The site in this run posed a mixed chemical problem: a largely helical surface where greasy side chains lay among acids and lysines, so a binder had to cover hydrocarbon while accommodating the neighbouring charges. The target was a RelE/ParE family toxin from a type II toxin-antitoxin system of Bacteroidota, and the binder was a nanobody. All structures and binding changes here were computed, and none was checked by experiment.

Target sequence: MKSGFNIIWSDEAKNNLLCIIDYFETNWNEKGLRNFFEKFEKTLQLISQNPQIFRLTNKRKNVRKCVFSKQTSIYYKFENNKVYLITLFDNRQNPKRLKILKVK

Starting nanobody: QVQLQESGGGLVQAGGSLRLSCAASGRTFSVRNMAWFRQTPGKEREFVAAIGRRFGLKLYADSVKGRLTISRGNAKNTVSLQMNVLKPDDTAVYYCAATAHDDGDWYVYWGQGTQVTVSS

The two are predicted to dock like this:
């Protein structure tokens, strides 16, 4: 039996992760970045093993929200033994600071 | 603006090792963080590892932790992925990614990918 659901990253979620790293580095916050990484890995493992553990959102069908920290939430859905990471959202930031520019 | 070129992919036996490299060119002064993602046919890209520019902090996907090591060259324009104890599940196209801040805008650049095939 597999240990959990496969994690699938949307383009938005991939770019969100990279922007979050840049946020911590721009603010000279190495400890914050390290703590973010450790907790993020644990949270993804939890979601992979039990994707129904966090509540459905009010706004989008089948989308669940993990309040990762006071500042950051993970939005995802799951089906067919896969977890789809939709967005990593940072509540402290103006949403436009985490905007994703087109890939070249 | 910024171009990324991966290299080092190939065919390797399970349990073996391989080293991927990614070189940034163009306006490399604007490059900040670098990362590796991978993609199996018919699936979306998944996160593998990332390394920051300033502190050199590393993040790994749980599935590769302890087996893969990301590192960054002295000039910070290159990133490598040392892959040890490879498994068939590691078979994928590996993509390099970088963030950059240039001309007041934020960009995410992707390379073309390099194929890694792990035979049992």
């Amino acid at each position: 039996m597999k240990s959990g659901f496969n994690i699938i990253w949307s383009d938005e979620a991939k770019n969100n992760l990279l922007c979050i790293i840049d946020y911590f580095e721009t603010n000279w916050n190495e400890k914050g970045l390290r703590n973010f990484f450790e907790k993020f890995e644990k949270t993804l493992q939890l979601i992979s093993q039990n994707p129904q553990i966090f509540r459905l959102t009010n706004k989008r069908k089948n989308v669940r929200k993990c309040v990762f920290s006071k500042q950051t939430s993970i939005y995802y859905k799951f089906e067919n033994n896969k977890v789809y990471l939709i967005t990593l959202f940072d509540n402290r930031q103006n949403p436009k600071r985490l905007k994703i520019l087109k890939v070249k | 603006q910024v171009q990324l070129q991966e290299s080092g992919g190939g065919l390797v036996q399970a349990g073996g090792s391989l080293r991927l490299s990614c070189a940034a060119s163009g306006r490399t002064f604007s490059v900040r963080n670098m990362a590796w993602f991978r993609q199996t046919p018919g699936k979306e890209r998944e996160f593998v590892a990332a390394i920051g520019r300033r502190f050199g902090l590393k993040l790994y996907a749980d599935s590769v932790k302890g087996r893969l090591t990301i590192s960054r060259g002295n000039a910070k324009n290159t990133v490598s992925l040392q892959m040890n104890v490879l498994k068939p599940d590691d078979t994928a196209v590996y993509y390099c990614a970088a963030t950059a801040h240039d001309d007041g805008d934020w960009y995410v650049y992707w390379g073309q990918g390099t194929q890694v095939t792990v035979s049992s």

Numbering runs sequentially along each chain, without an antibody scheme. Each trial was compared with the baseline, meaning the best design up to that point.

## Trial 1: R53K

R53K left predicted affinity flat. The nanobody's R53, in CDR2, had made a backbone hydrogen bond to target E25, which lysine only grazed. Meanwhile, binder N33 gained contact with target D22, and binder E44 formed a salt bridge with target K14. These shifts may have offset each other, and the baseline stayed.

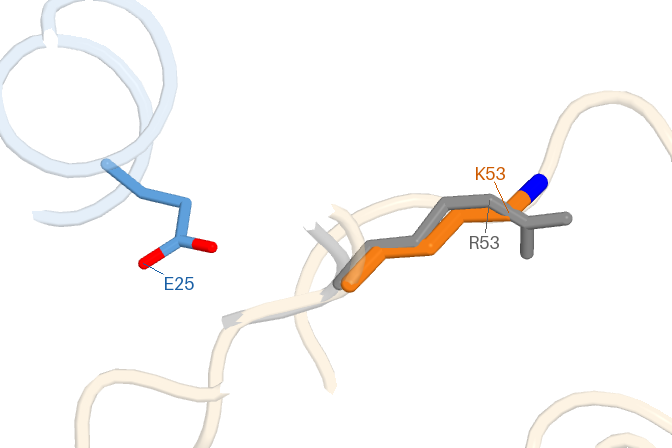
R53K near target E25, with the old binder laid onto the new pose, the old side chain gray, the new one orange and target residues blue. Only one of the repeated predictions is pictured each time, with dashes for its possible hydrogen bonds; the text counts only contacts that most of the models share.

## Trial 2: R32K and L59G

After R32K and L59G, the binder was predicted to hold the target more loosely. In CDR1, R32 had formed a salt bridge with target D22 and a hydrogen bond to T26. In CDR2, L59 had rested on target L17, F37 and E41. Lysine keeps the charge with fewer hydrogen-bonding options, while glycine removes a side chain altogether. The model could not place this binder reliably, and neither substitution could be blamed alone. Both were dropped.

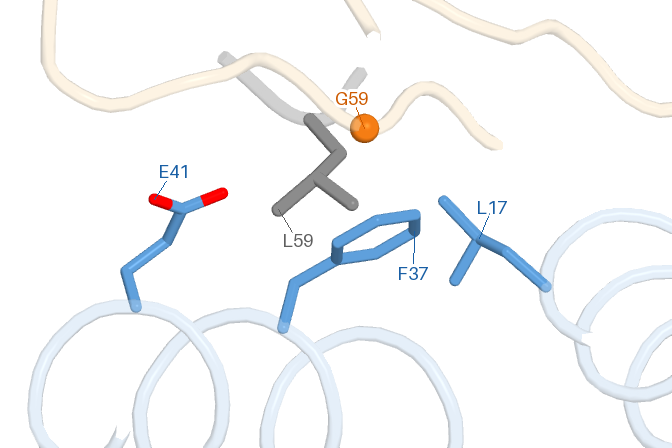
L59G with target L17, F37 and E41.

## Trial 3: D105E

With D105E, the modelled grip was about the same. The CDR3 aspartate had no consistent partner, whereas the longer glutamate reached target K99 to form a salt bridge. Such a pair may barely repay the cost of shedding water and immobilising two flexible side chains. D105 stayed.

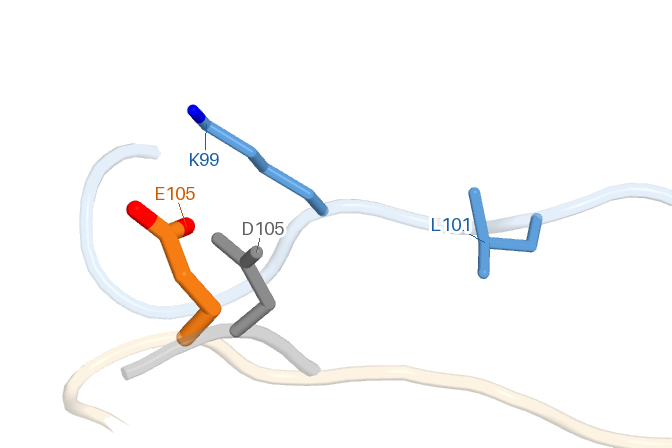
D105E with target K99 and L101.

## Trial 4: F55W

F55W came out equivalent to the baseline in predicted binding. Both aromatics at this CDR2 position lay against target E25, W28, N29 and E30. There was evidently room for the larger ring, but it found no new partner, and phenylalanine was retained.

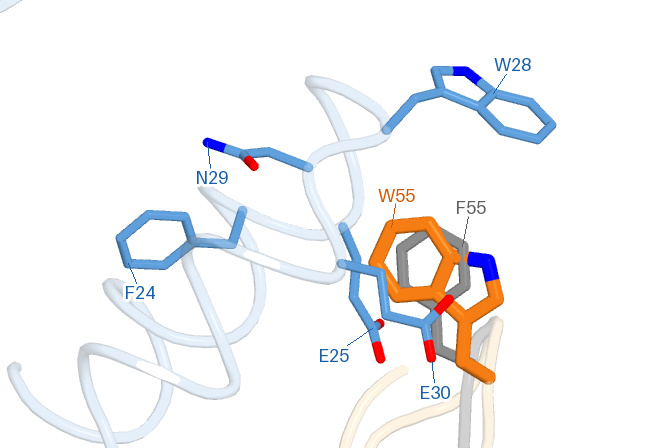
F55W with target F24, E25, W28, N29 and E30.

## Trial 5: A97V

Adopting A97V was expected to leave the target equally tightly held. Alanine, at the base of CDR3, had no stable target contact, and valine merely brushed target L18. Elsewhere, binder R54 lost its packing on target E25, and binder Y109 lost target K104. The added bulk bought little and was not kept.

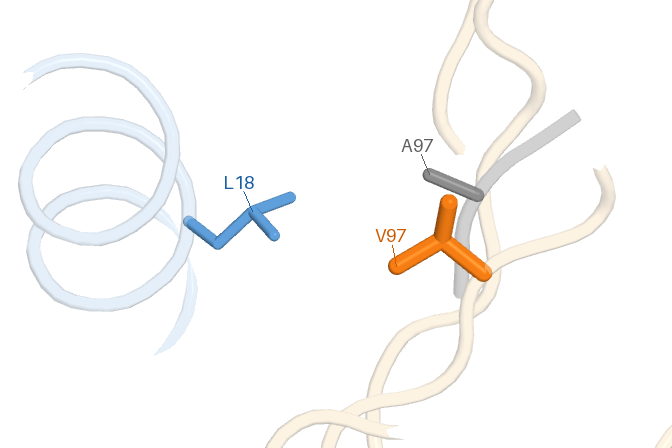
A97V with target L18.

## Trial 6: N33A

With N33A, predicted binding improved. This CDR1 position sat against target I21 both before and after. Replacing a polar amide with a methyl group plausibly suited that hydrocarbon neighbour, which offers no side-chain hydrogen bonds. Binder R32 also gained packing against target D22, and V108 against target V103, suggesting a closer fit. N33A entered the baseline.

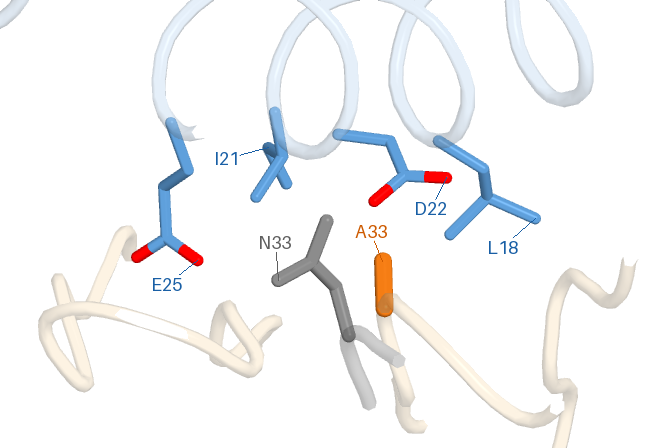
N33A with target L18, I21, D22 and E25.

## Trial 7: R32E and F55H

R32E with F55H lowered predicted affinity, and no dependable pose emerged. Binder R32 had been paired with target D22 and hydrogen bonded to T26, so glutamate would have put acid against acid. Binder F55 had covered target E25, N29 and E30, with a backbone hydrogen bond to E25, and histidine offered a smaller, more polar ring. Either or both could have been responsible, and the pair was discarded.

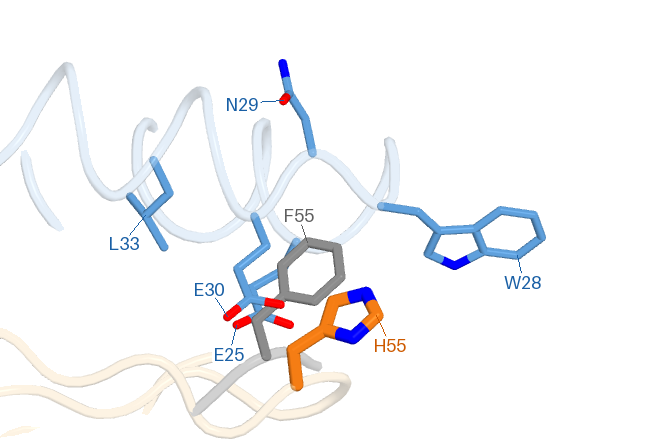
F55H with target E25, W28, N29, E30 and L33.

## Trial 8: G56H

After G56H, the modelled binder held on about as tightly as the baseline. The CDR2 glycine had made a backbone hydrogen bond to target E25, while histidine only skimmed that residue. Apparently the bond was dispensable and the position had room for a side chain. G56 remained for the next trial.

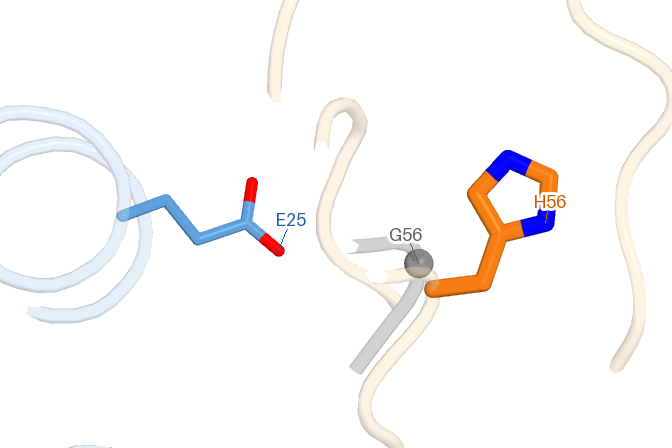
G56H with target E25.

## Trial 9: Y109R

With Y109R, the predicted grip hardly changed. The CDR3 tyrosine had leaned on target K104, and arginine found no lasting partner, perhaps because that neighbour was also positive. Binder Y107 lost its packing on K104 too, and V108 lost a backbone hydrogen bond to it. Contacts with the target's last residue therefore seemed to count for little. The substitution was not kept.

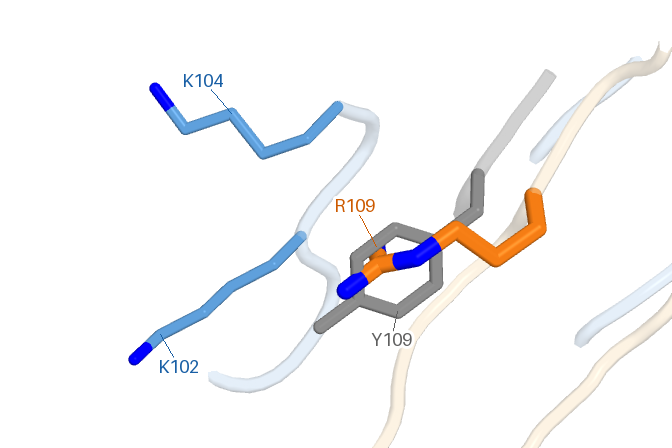
Y109R with target K102 and K104.

## Trial 10: L57K

L57K was far worse than the baseline in predicted binding. This CDR2 leucine had nestled against target L33, R34 and F37, and the lysine variant had no trustworthy pose. A likely reason was that it brought a charge onto a hydrophobic patch, beside an already positive arginine. L57 stayed.

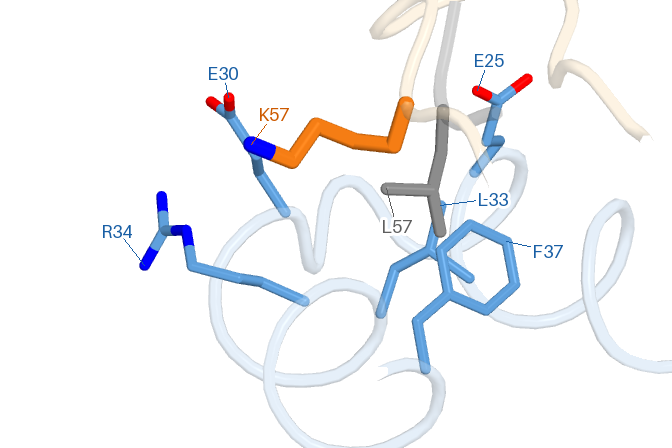
L57K with target E25, E30, L33, R34 and F37.

## Trial 11: L59D

Adopting L59D was expected to leave the target much more weakly held. The binder's leucine had covered target L17, F37 and E41, and with aspartate the docking became uncertain. A short carboxylate would be costly to bury against the first two and repelled by the third. This single substitution pointed to L59 as an anchor, consistent with trial 2, and it was rejected.

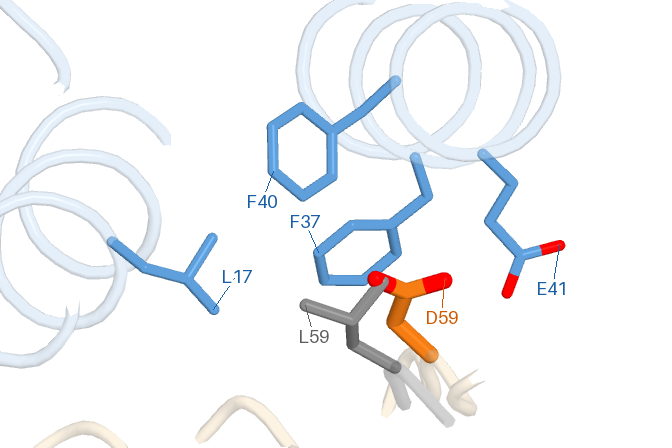
L59D with target L17, F37, F40 and E41.

## Trial 12: T99I and W106F

With T99I and W106F, both in CDR3, computed binding strengthened. Threonine had touched target L18, and isoleucine extended that contact to C19, replacing a hydroxyl with hydrocarbon on a nonpolar stretch of helix. W106 had made a backbone hydrogen bond with target K102, whereas F106 lay against target R97, where an aromatic ring could complement the flat, charged side chain. Binder V108 lost its packing on target L101 and V103. Neither substitution was tested alone, so the credit belonged to the pair, and both were carried forward.

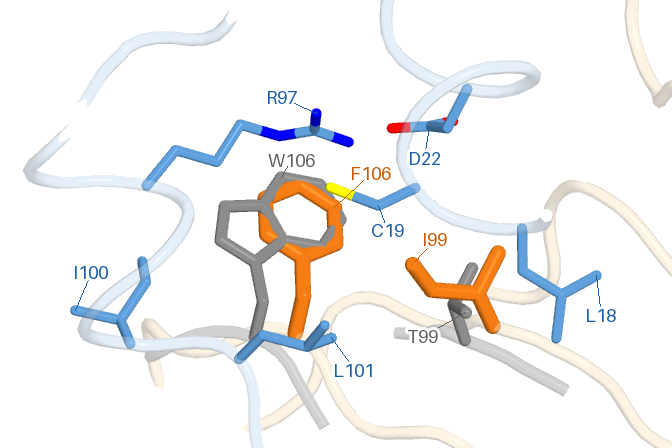
W106F and T99I with target L18, C19, D22, R97, I100 and L101.

## Trial 13: G56P

G56P raised predicted affinity. By this stage the glycine only grazed target E25, and proline made no regular target contact, so direct contacts did not explain the gain. Elsewhere, the binder's framework F37 picked up target W9, and F55 picked up target L33. Proline may have restrained CDR2 in a useful shape, something the histidine in trial 8 would not have done. It joined the baseline.

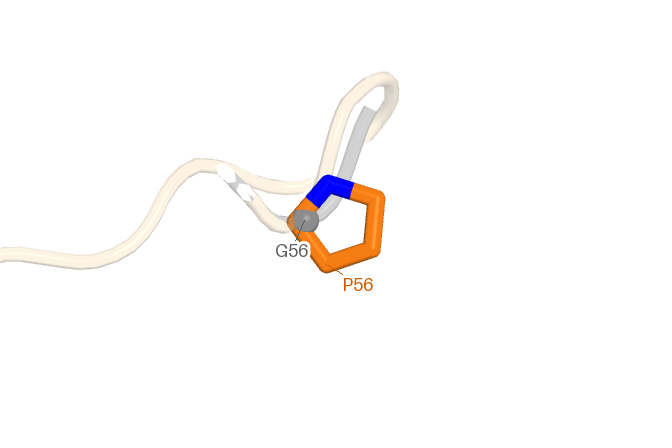
G56P, with no target residue close enough to be drawn.

## Trial 14: G52N

After G52N, the binder was predicted to hold on far more loosely. The CDR2 glycine had scarcely reached target I21 and E25, while asparagine pressed against both and against L33. Binder R54 gained a salt bridge with target E25, and R54 and F55 both gained packing on target W28. However, F55 lost its backbone hydrogen bond to E25, and binder D62 lost target Q45. The new contacts were misleading, probably because a polar amide was being squeezed into a tight, partly greasy space. The baseline stayed.

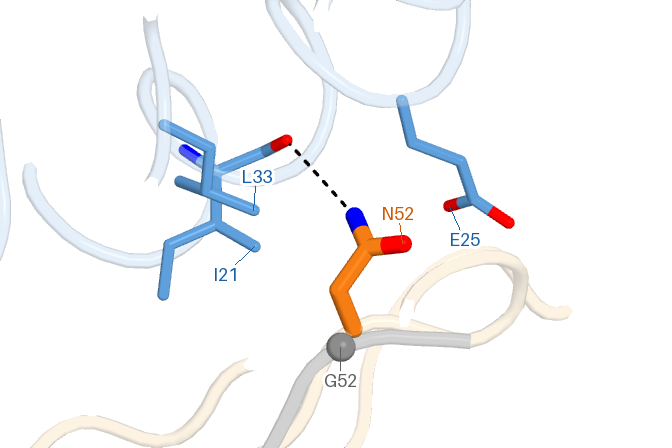
G52N with target I21, E25 and L33.

## Trial 15: L57V and V108E

With L57V and V108E, the modelled grip was worse. V57 kept the leucine's partners, target E30, L33, R34 and F37, though with less bulk. In CDR3, V108 had packed against target N15 and L18 and made a backbone hydrogen bond with K102; glutamate replaced these with a hydrogen bond to N15. Binder A33, P56 and F106 gained packing, but R45 lost its backbone bond with target W9, and D62 lost target Q45. Poorer hydrophobic coverage at either position could explain the decline. Neither substitution was kept.

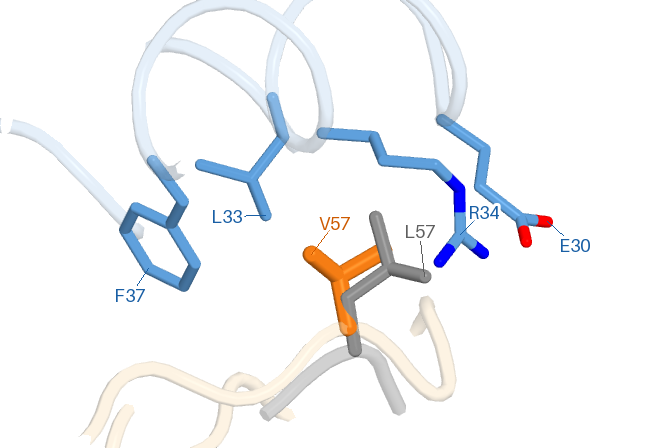
L57V with target E30, L33, R34 and F37.

## Trial 16: G52R

G52R came out far below the baseline in predicted binding. Where glycine had sat just at the edge of target I21 and E25, arginine gave no credible pose. Although it could in principle have paired with E25, its bulk probably exceeded the available space. It was discarded.

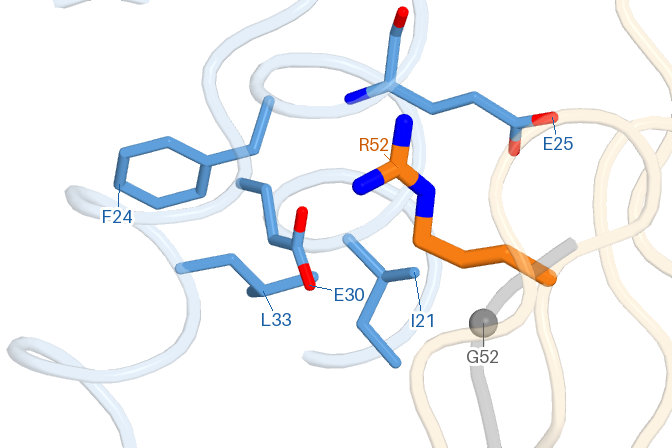
G52R with target I21, F24, E25, E30 and L33.

## Trial 17: G52A

Adopting G52A was expected to leave the target more tightly held. Alanine turned glycine's marginal contact with target E25 into proper packing. Binder F55 lost its backbone hydrogen bond to E25, as it had with asparagine, so that loss alone was unlikely to explain trial 14. Together, the variants suggested a gap that fitted a methyl group but not a larger, polar side chain. G52A was kept.

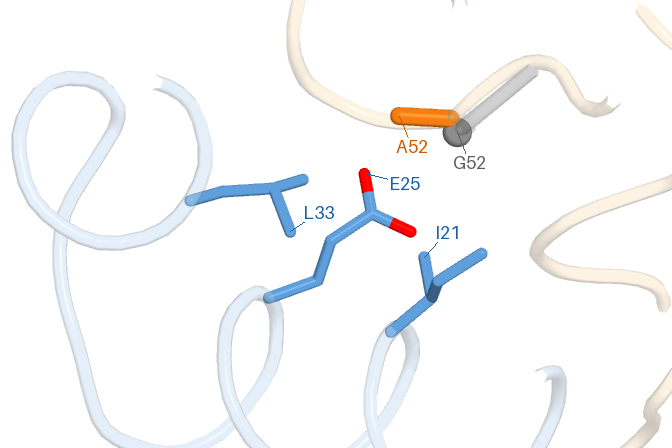
G52A with target I21, E25 and L33.

## The resulting design

The best design carried N33A, G52A, G56P, T99I and W106F. Its predicted binding was far better than the starting nanobody's, and its interface was modelled with confidence.

Final nanobody: QVQLQESGGGLVQAGGSLRLSCAASGRTFSVRAMAWFRQTPGKEREFVAAIARRFPLKLYADSVKGRLTISRGNAKNTVSLQMNVLKPDDTAVYYCAAIAHDDGDFYVYWGQGTQVTVSS

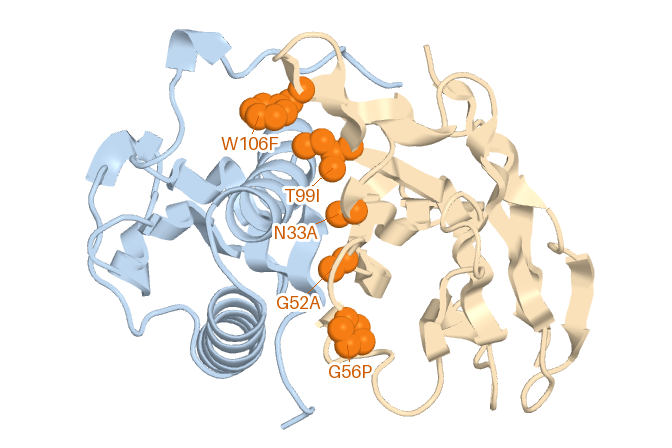
The whole final complex, with the target pale blue, the binder pale orange and side chains that differ from the start as orange spheres.

## What this target wants

The predictions favored hydrophobic anchors in CDR2: L57 against target L33, R34 and F37, and L59 against target L17, F37 and F40. They favored alanine at binder 33 and 52, near target I21 and E25, and a loop-restraining proline at 56. Binder 55 accepted either phenylalanine or tryptophan. In CDR3, I99 and F106 were favored as a pair, with I99 and V108 covering target L18, while framework F37, F47 and W110 covered the region around target W9, K14 and L17.

The final model also paired binder R32 with target D22 and binder K65 with target E41, though neither bridge was tested in isolation. Changes at binder 53, 97, 105 and 109 made little predicted difference. The clearest things to avoid were lysine at 57, aspartate at 59 and large polar side chains at 52. Overall, the predictions favored a snug nonpolar fit over extra polar contacts.